Q: The target is a TonB C-terminal domain-containing protein from unclassified Candidatus Rokubacteria: MAGTRHTALAAPTPAPAESGAAYGGYLAEVRRRIQEALRYPQAARRRGLSGTVQIEILIEPDGAIGGVTLATSSSHRLLDEAALDTVRRLAPTPFPADLIRRPLRVKLPVVFELR

The starting antibody Fv, numbered sequentially along each chain, is: VH: EVQLQESGPSLVKPSQTLSLTCSVTGDSITSEYWSWIRKFPGNKLEYMGYINLGGNTVYHPSLKSRISITRDTSKNQHYLQLSSVTTEDTATYYCANRGGEYWGEGTLVTVSA VL: DIVLTQSPATLSVTPGDSVSLSCRASQSIDMALHWYQQKSHESPRLLIKYATERLSGIPSRFSGSGSGTDFTLSINSVETEDFGMYFCQQKLESISTFGGGTKLEIK

The two are predicted to dock like this:
Amino acid sequence: MAGTRHTALAAPTPAPAESGAAYGGYLAEVRRRIQEALRYPQAARRRGLSGTVQIEILIEPDGAIGGVTLATSSSHRLLDEAALDTVRRLAPTPFPADLIRRPLRVKLPVVFELR
Amino acid sequence: EVQLQESGPSLVKPSQTLSLTCSVTGDSITSEYWSWIRKFPGNKLEYMGYINLGGNTVYHPSLKSRISITRDTSKNQHYLQLSSVTTEDTATYYCANRGGEYWGEGTLVTVSA
Amino acid sequence: DIVLTQSPATLSVTPGDSVSLSCRASQSIDMALHWYQQKSHESPRLLIKYATERLSGIPSRFSGSGSGTDFTLSINSVETEDFGMYFCQQKLESISTFGGGTKLEIK
């Protein structure tokens, strides 16, 4: 027991999770998986709707999405709901081995573009 | 204010299926992960499994062949079914959100002939 | 499987004493540990999230510390309402595990 890393004085300098550099690659991967899983609603495609939904997500230490809320609407309810539903169903994105696994609360864009 | 309430039979015979309901008020069941946890005699807690925001489930490996967690979003309820019970399944059963902030009152289920 | 070992199993104290409860993980869980209190005939009550984050409404005499494999719940100046069971829970895996508990009882 002696010599463990469990002291009040040994609290590590917090990773710069919300400032972005240490977790930027991880969050880019999360965003990529969201975009890859995204389905364009048929009704929205027929009406020519496009835009960006800003979502706020809670990522838990196991990489699961613990919560999702709408931060900024695309101005189109069909797109907003599609983005939220996609995130709610997302499989966990594991943290890479070199990052501390901790809860992250972040805003991410979800982009709907017509082709 | 979020409130959870378990309901179901308090006595189940061996080999039957244990079925419990968790009724949620004050929040939508699609906004949280919902879990079932049981406490055995002797104060041992076992995390049984959960249903996620999108309705997908994850179960404790030792229960995987016998457990089902489901939900009905129109009733704002989620459910536990545990098949082929034995006396070893006697426990107090709780529903809770996965974060652990909200717990039901718990319901004692006794499995005996 | 991550095993959590809590010690001591029972801690007998007088109100006003300060105590520390230990939870040891079989492998590193970083900061992914929750602490609960459970009084007789009540549901568990979450006290501390992620090793150190005290929930709103929890008295300041409760504090958590540690990371990796060794974690401590401290109660400064135990009050009569604090007696009961205390459990730790790891939150690193999808299916979490709990420690065996520490019973805090009046001497």
């Amino acid at each position: 027991m002696a010599g463990t890393r469990h002291t009040a004085l040994a609290a590590p300098t917090p990773a710069p999770a919300e400032s972005g550099a240490a977790y930027g690659g991880y969050l880019a991967e999360v965003r990529r998986r969201i975009q890859e899983a995204l389905r364009y609603p048929q009704a929205a495609r027929r009406r020519g709707l496009s835009g960006t939904v800003q979502i706020e997500i809670l990522i838990e230490p196991d990489g699961a999405i613990g919560g999702v809320t709408l931060a900024t609407s695309s101005s189109h309810r069909l797109l907003d709901e599609a983005a939220l539903d996609t995130v709610r169903r997302l499989a966990p994105t594991p943290f890479p081995a070199d990052l501390i696994r901790r809860p992250l609360r972040v805003k991410l864009p979800v982009v709907f573009e017509l082709r | 204010e979020v409130q959870l309430q378990e309901s179901g039979p308090s006595l189940v015979k061996p080999s039957q299926t244990l079925s419990l309901t968790c009724s949620v008020t004050g929040d939508s069941i699609t906004s949280e992960y919902w879990s079932w946890i049981r406490k055995f005699p002797g104060n041992k807690l076992e995390y049984m499994g959960y249903i996620n925001l999108g309705g997908n489930t994850v179960y404790h490996p030792s229960l995987k062949s016998r457990i089902s967690i489901t939900r009905d979003t129109s009733k704002n309820q989620h459910y536990l079914q545990l098949s082929s019970v034995t006396t070893e399944d006697t426990a107090t059963y709780y529903c809770a959100n996965r974060g652990g902030e909200y717990w039901g009152e718990g319901t004692l289920v006794t499995v005996s002939a | 499987d991550i095993v959590l070992t809590q010690s001591p199993a029972t801690l007998s104290v007088t109100p006003g004493d300060s105590v520390s409860l230990s939870c040891r993980a079989s492998q590193s869980i970083d900061m992914a540990l929750h602490w609960y209190q459970q009084k007789s005939h009540e549901s568990p009550r979450l006290l501390i999230k992620y090793a150190t984050e005290r929930l709103s409404g929890i008295p300041s005499r409760f504090s958590g510390s540690g990371s990796g494999t060794d974690f401590t719940l401290s109660i400064n100046s135990v009050e009569t309402e604090d007696f009961g069971m205390y459990f730790c829970q790891q939150k690193l895996e999808s299916i979490s595990t709990f420690g065996g508990g520490t019973k805090l009882e009046i001497k």

A: Every structure and binding outcome here is predicted, not measured.

Q: Is VH Gly54Ile, in CDR-H2, a gain-of-affinity change?

A: No, predicted affinity falls. The glycine backbone hydrogen-bonds to target Arg88 and Arg89. Isoleucine instead rests against them in a shifted pose, suggesting that a side chain obstructs the close backbone approach.

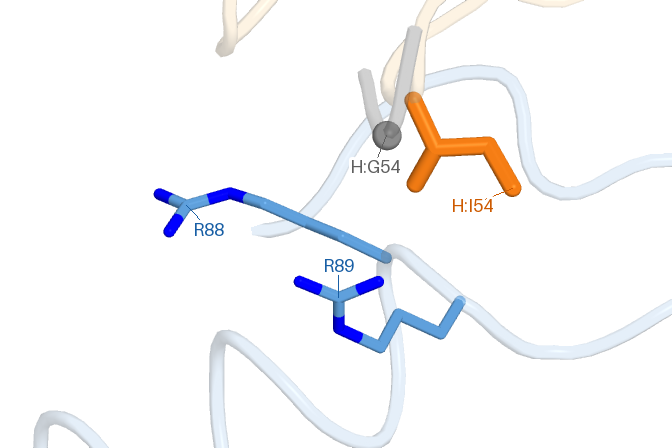
VH Gly54Ile beside target Arg88 and Arg89, with the old residue gray, the new one orange and the target's residues blue. Here and below, any dashes link polar atoms that lie close in one sampled model; some don't hold up in repeat predictions, and the text doesn't count them.

Q: Does neighboring VH Leu53Val improve complementarity?

A: No, predicted binding worsens sharply. Leucine lies against target Arg88, while valine yields no reliable binding geometry. The shorter side chain may not reach far enough.

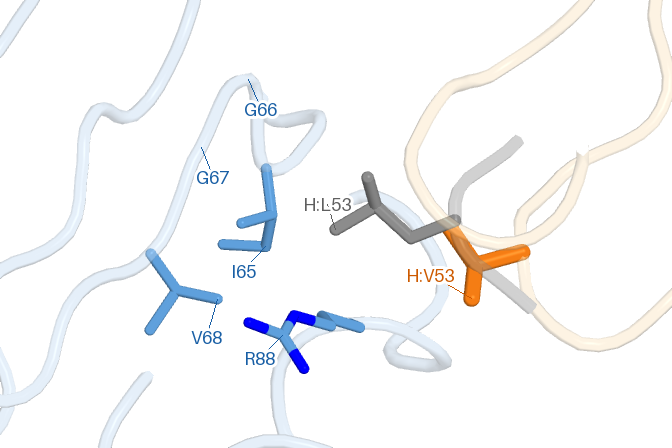
VH Leu53Val with target Ile65 through Val68 and Arg88.

Q: Would VH Tyr33Asp with VL Tyr50Phe make binding worse or better?

A: Neither, as modelled, so they are not kept. VL Phe50 preserves the ring contact with target Pro61 and Pro103. VH Tyr33 contacts target Ala64 and hydrogen-bonds to the Ile65 backbone, whereas aspartate only grazes Ile65. The shifted pose loses bonds to target Asp62, Arg88 and Arg101, perhaps offset by new ones to Arg89 and Leu90.

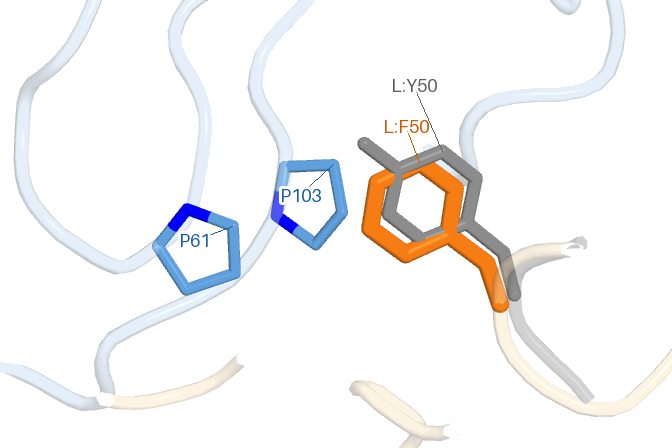
VL Tyr50Phe near target Pro61 and Pro103, with the old binder overlaid on the new pose.

Q: Do VH Leu53Trp and VL Tyr50Asp raise affinity?

A: No, predicted affinity drops steeply, with no dependable pose. Tryptophan may crowd target Arg88, and aspartate puts a charge where a ring meets target Pro61 and Pro103. Either could be responsible.

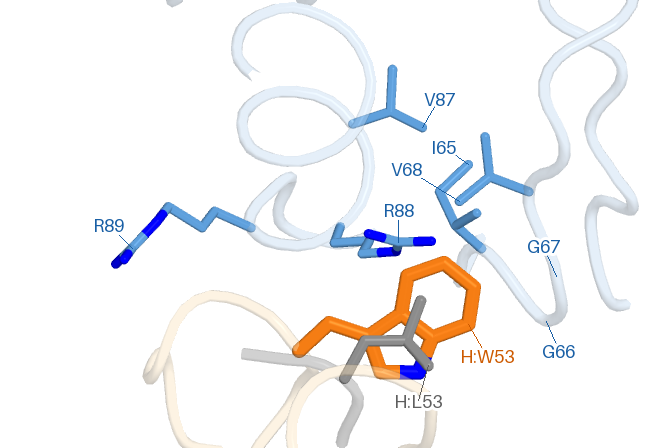
VH Leu53Trp with target Ile65 through Val68 and Val87 through Arg89.

Q: Do VH Thr30Asn and VH Asn52Asp improve the fit?

A: No, computed binding is much worse, and the pose becomes uncertain. Both original residues merely brush target Arg88, so their contacts don't explain the loss.

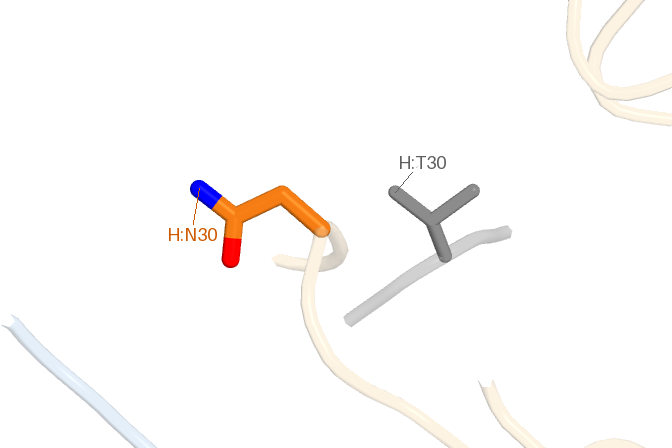
VH Thr30Asn overlaid on the earlier pose, with no target residue close enough to draw.

Q: Would VH Arg98Ser, in CDR-H3, weaken or strengthen binding?

A: Weaken it, by prediction. Arginine forms a salt bridge with target Asp62, while the short, neutral serine only skims Gly66. As the pose moves, VH Tyr33 also releases target Ile65, and a new bond from VH Thr30 to target Arg88 apparently cannot compensate.

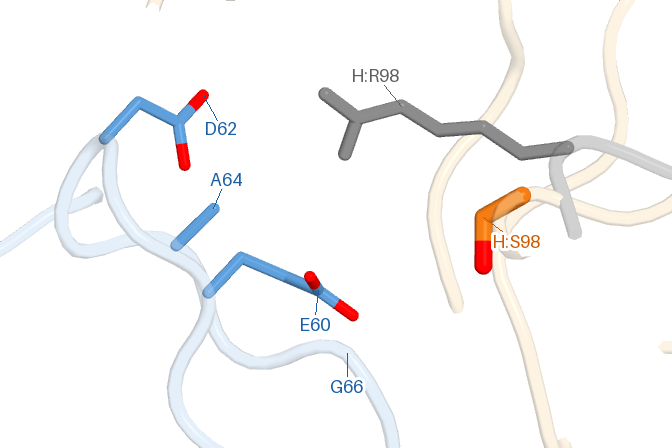
VH Arg98Ser with target Glu60, Asp62, Ala64 and Gly66.

Q: Are VL Tyr50Val and VL Ser94Tyr a gain in affinity?

A: No, a large loss is predicted, without a trustworthy pose. The pair removes the ring against target Pro61 and Pro103 and the serine that hydrogen-bonds to Asp62; their effects cannot be separated.

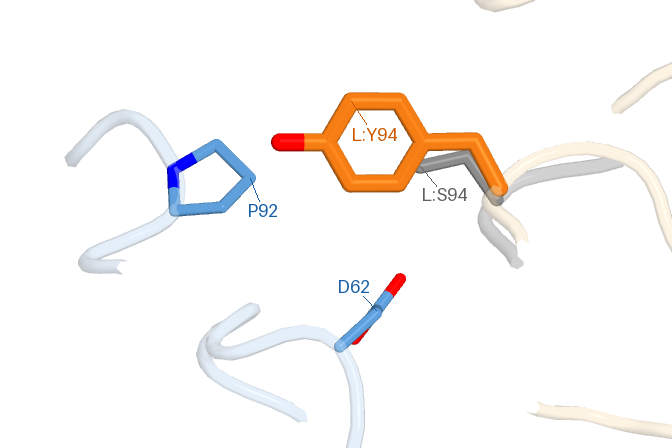
VL Ser94Tyr overlaid on the earlier pose, near target Asp62 and Pro92.

Q: Do VH Gly54Arg and VH Gly99Arg improve complementarity?

A: No, modelled binding is far worse, with no clear placement. VH Gly99 has no stable target contact to lose. At VH 54, a bulky positive side chain beside target Arg88 and Arg89 is a plausible cause, though not an isolated one.

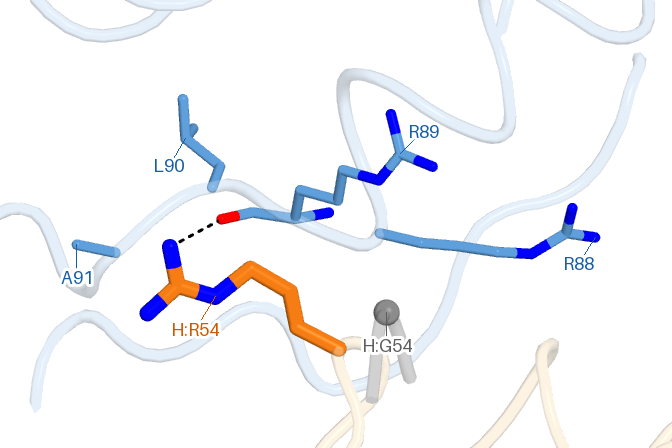
VH Gly54Arg with target Arg88 through Ala91.

Q: Would VL Ala32Leu with VL Tyr50Glu hurt or help?

A: Hurt considerably, in a prediction that gives no reliable pose. Both original residues sit against target Pro61. Leucine may overfill the alanine's space, while glutamate is a poor chemical match for proline rings.

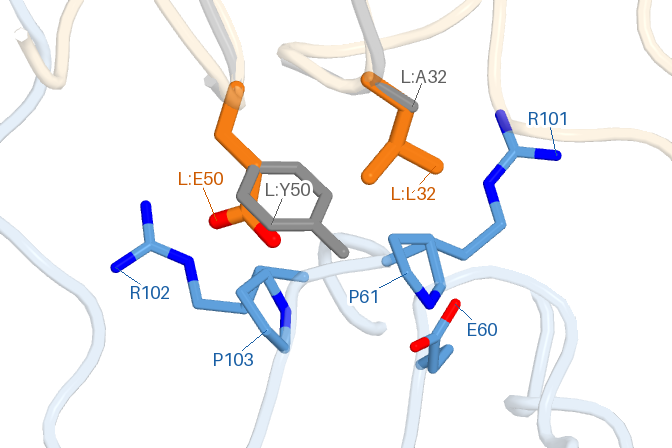
VL Ala32Leu and Tyr50Glu overlaid on the earlier pose, near target Glu60, Pro61 and Arg101 through Pro103.

Q: Do VH Thr30Ser and VH Gly54Ile increase affinity?

A: No, predicted affinity falls greatly, and the pose is unresolved. Isoleucine alone already costs the backbone bonds to target Arg88 and Arg89. The threonine's faint contact with Arg88 doesn't explain the further decline.

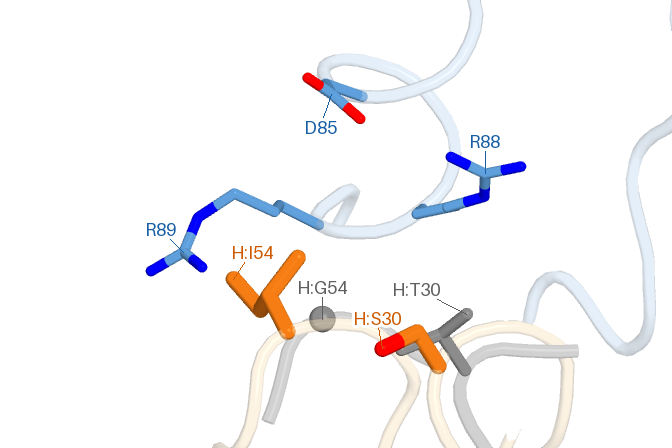
VH Thr30Ser and Gly54Ile overlaid on the earlier pose, near target Asp85, Arg88 and Arg89.

Q: Does VL Leu92Val, in CDR-L3, improve the fit?

A: Yes, predicted binding improves, making this the best design so far. Valine keeps leucine's contact with target Arg101, and the pose adjusts so that the VL Ser28 backbone hydrogen-bonds to that arginine. The smaller side chain may let Arg101 settle closer.

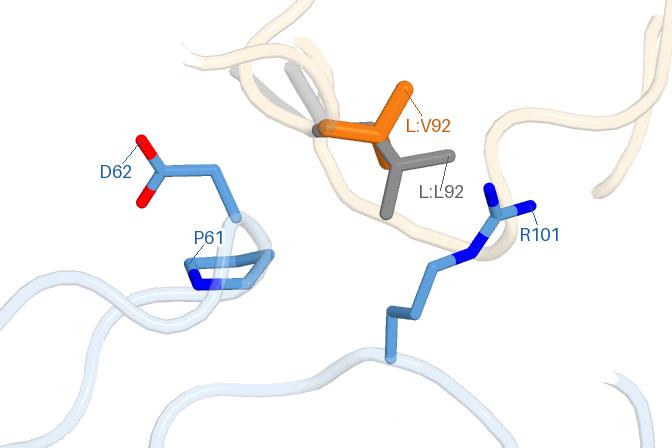
VL Leu92Val near target Pro61, Asp62 and Arg101, with the old binder overlaid on the new pose.

Q: Would adding VL Ala32Trp and VL Glu93His make binding worse or better?

A: Much worse, as computed, with no convincing pose. Tryptophan may be too large for the alanine's place against target Pro61, although replacing the glutamate, which grazes Asp62, could contribute.

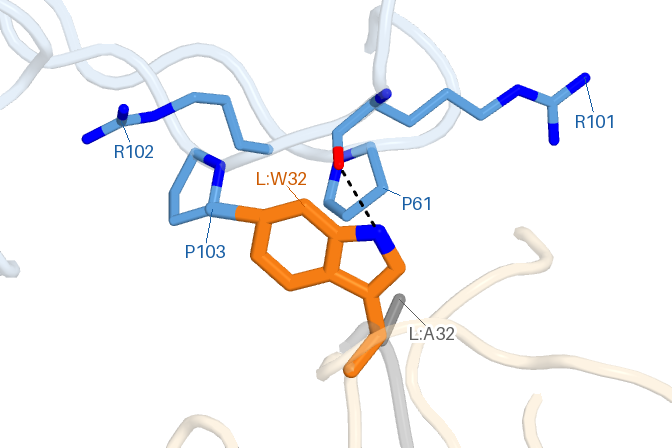
VL Ala32Trp with target Pro61 and Arg101 through Pro103.

Q: Is VH Leu53Glu a gain-of-affinity change?

A: No, expected affinity decreases. Despite its opposite charge, glutamate only brushes target Arg88 and Arg89, losing leucine's packing. VH Gly54 loses its backbone bond to Arg88, and VH Tyr33 moves from target Ile65 to Leu90. Nonpolar fit seems to matter more here than charge.

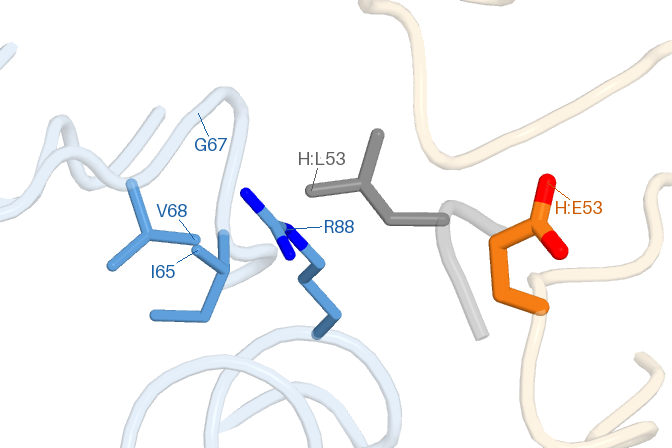
VH Leu53Glu with target Ile65, Gly67, Val68 and Arg88.

Q: Does VH Gly54Thr improve complementarity?

A: No, predicted binding worsens greatly. Threonine trades the backbone bond to target Arg88 for side-chain contact. In the altered pose, VH Asn56 loses its bond to the target Arg89 backbone, and VH Tyr33 leaves target Ala64. Even a small side chain appears to intrude.

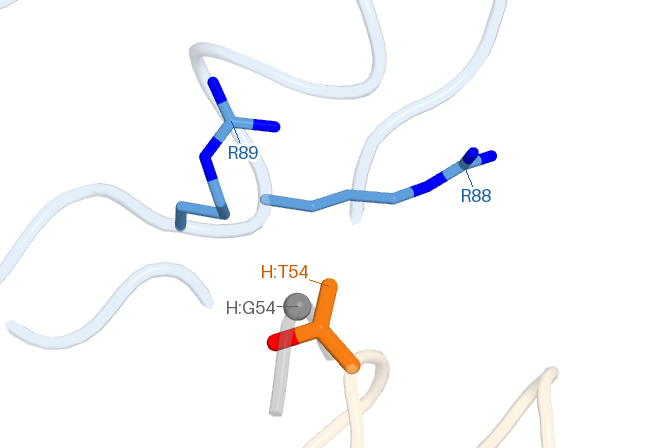
VH Gly54Thr beside target Arg88 and Arg89.

Q: Would VH Leu53Tyr weaken or strengthen binding?

A: Weaken it, according to the prediction. Tyrosine lies against target Arg88 as leucine does, but the pose shifts. The contacts offer no clear explanation; leucine's shape may simply fit better.

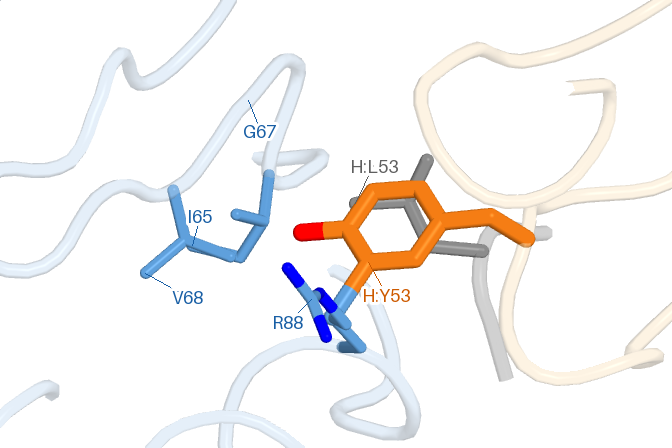
VH Leu53Tyr with target Ile65, Gly67, Val68 and Arg88.

Q: Do VH Val58Tyr and VH Gly99Arg raise affinity?

A: Yes, predicted affinity rises, and both join the best design so far. Neither original residue holds a lasting target contact. Now tyrosine meets target Pro92, a natural partner for an aromatic ring, and arginine hydrogen-bonds to the Gly66 backbone. VH Tyr33 loses target Ala64 as the pose moves. Either change could drive the gain, but Arg99 is evidently tolerable, which points to Gly54Arg in the earlier pairing.

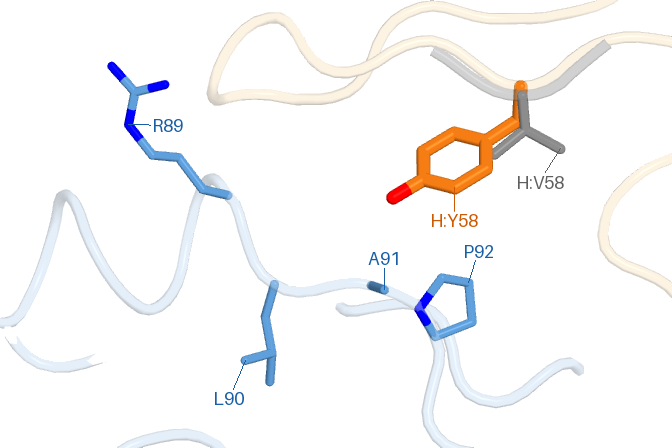
VH Val58Tyr with target Arg89 through Pro92.

Q: Do VH Glu32Gln and VH Tyr33Pro, in CDR-H1, improve the fit?

A: Yes, modelled binding improves, and both are carried forward. Proline gives up tyrosine's packing and hydrogen bond with target Ile65 but stays against Gly66, which glutamine now grazes. In the new pose, VH Leu53 reaches target Gly67, VH Arg99 reaches Leu58, and VH Arg98 forms a salt bridge with Glu60, while VL Tyr50 loses its bond to Glu60. Less bulk or less negative charge may allow this reseating.

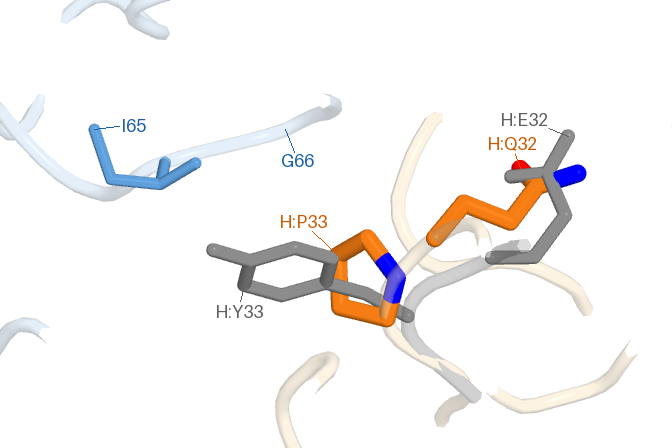
VH Glu32Gln and Tyr33Pro near target Ile65 and Gly66, with the old binder overlaid on the new pose.

Q: Would VL Ser28Arg with VL Ile29Leu make binding worse or better?

A: Neither, by prediction, so they are left out. VL 28 bonds to target Arg101 through its backbone, which arginine preserves, and VL 29 only skims Arg101 either way. A slightly different contact pattern, with VH Leu53 reaching target Ile65 in a shifted pose, brings no clear benefit.

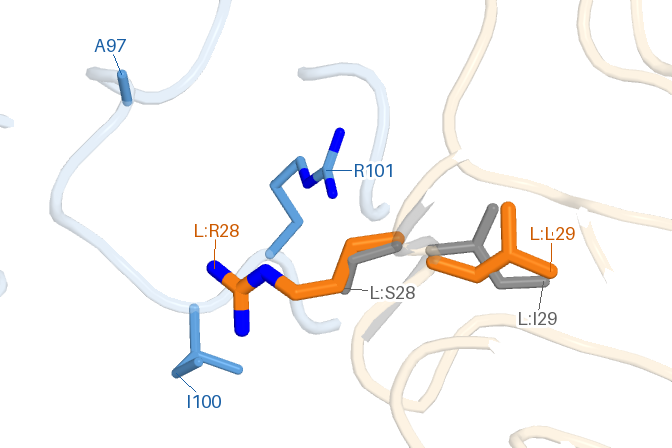
VL Ser28Arg and Ile29Leu near target Ala97, Ile100 and Arg101, with the old binder overlaid on the new pose.

Q: Which design is best overall?

A: The one with VH Glu32Gln, Tyr33Pro, Val58Tyr and Gly99Arg plus VL Leu92Val. It is predicted to bind far better than the start, with a confidently modelled interface: VH: EVQLQESGPSLVKPSQTLSLTCSVTGDSITSQPWSWIRKFPGNKLEYMGYINLGGNTYYHPSLKSRISITRDTSKNQHYLQLSSVTTEDTATYYCANRRGEYWGEGTLVTVSA VL: DIVLTQSPATLSVTPGDSVSLSCRASQSIDMALHWYQQKSHESPRLLIKYATERLSGIPSRFSGSGSGTDFTLSINSVETEDFGMYFCQQKVESISTFGGGTKLEIK

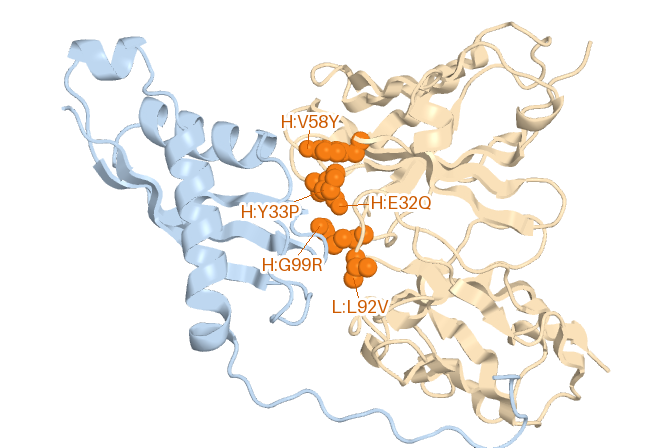
The final complex, with the target pale blue, the binder pale orange and side chains that differ from the start as orange spheres.

Q: What does this target want from a binder?

A: The predictions favor leucine at VH 53 against target Gly67 and Arg88, and glycine at VH 54 for backbone bonding to Arg88, with VH Asn56 bonding to target Arg89. They favor arginine at VH 98 for target Glu60 and Asp62, and at VH 99 for Glu60, Leu58 and Gly66. VH Tyr58 covers target Pro92, and compact VH Pro33 meets Gly66, although the changes at VH 32, 33, 58 and 99 are supported only as pairs.

Around target Arg101, they favor the acidic VL Asp30, the smaller VL Val92 and the VL 28 backbone. Target Pro61 and Pro103 appear to suit an aromatic ring at VL 50, with a small residue at VL 32.

They argue against side chains at VH 54, replacing VH Leu53 and removing the charge at VH 98. Less certainly, since those changes come paired, they disfavor bulk at VL 32 and nonaromatic residues at VL 50.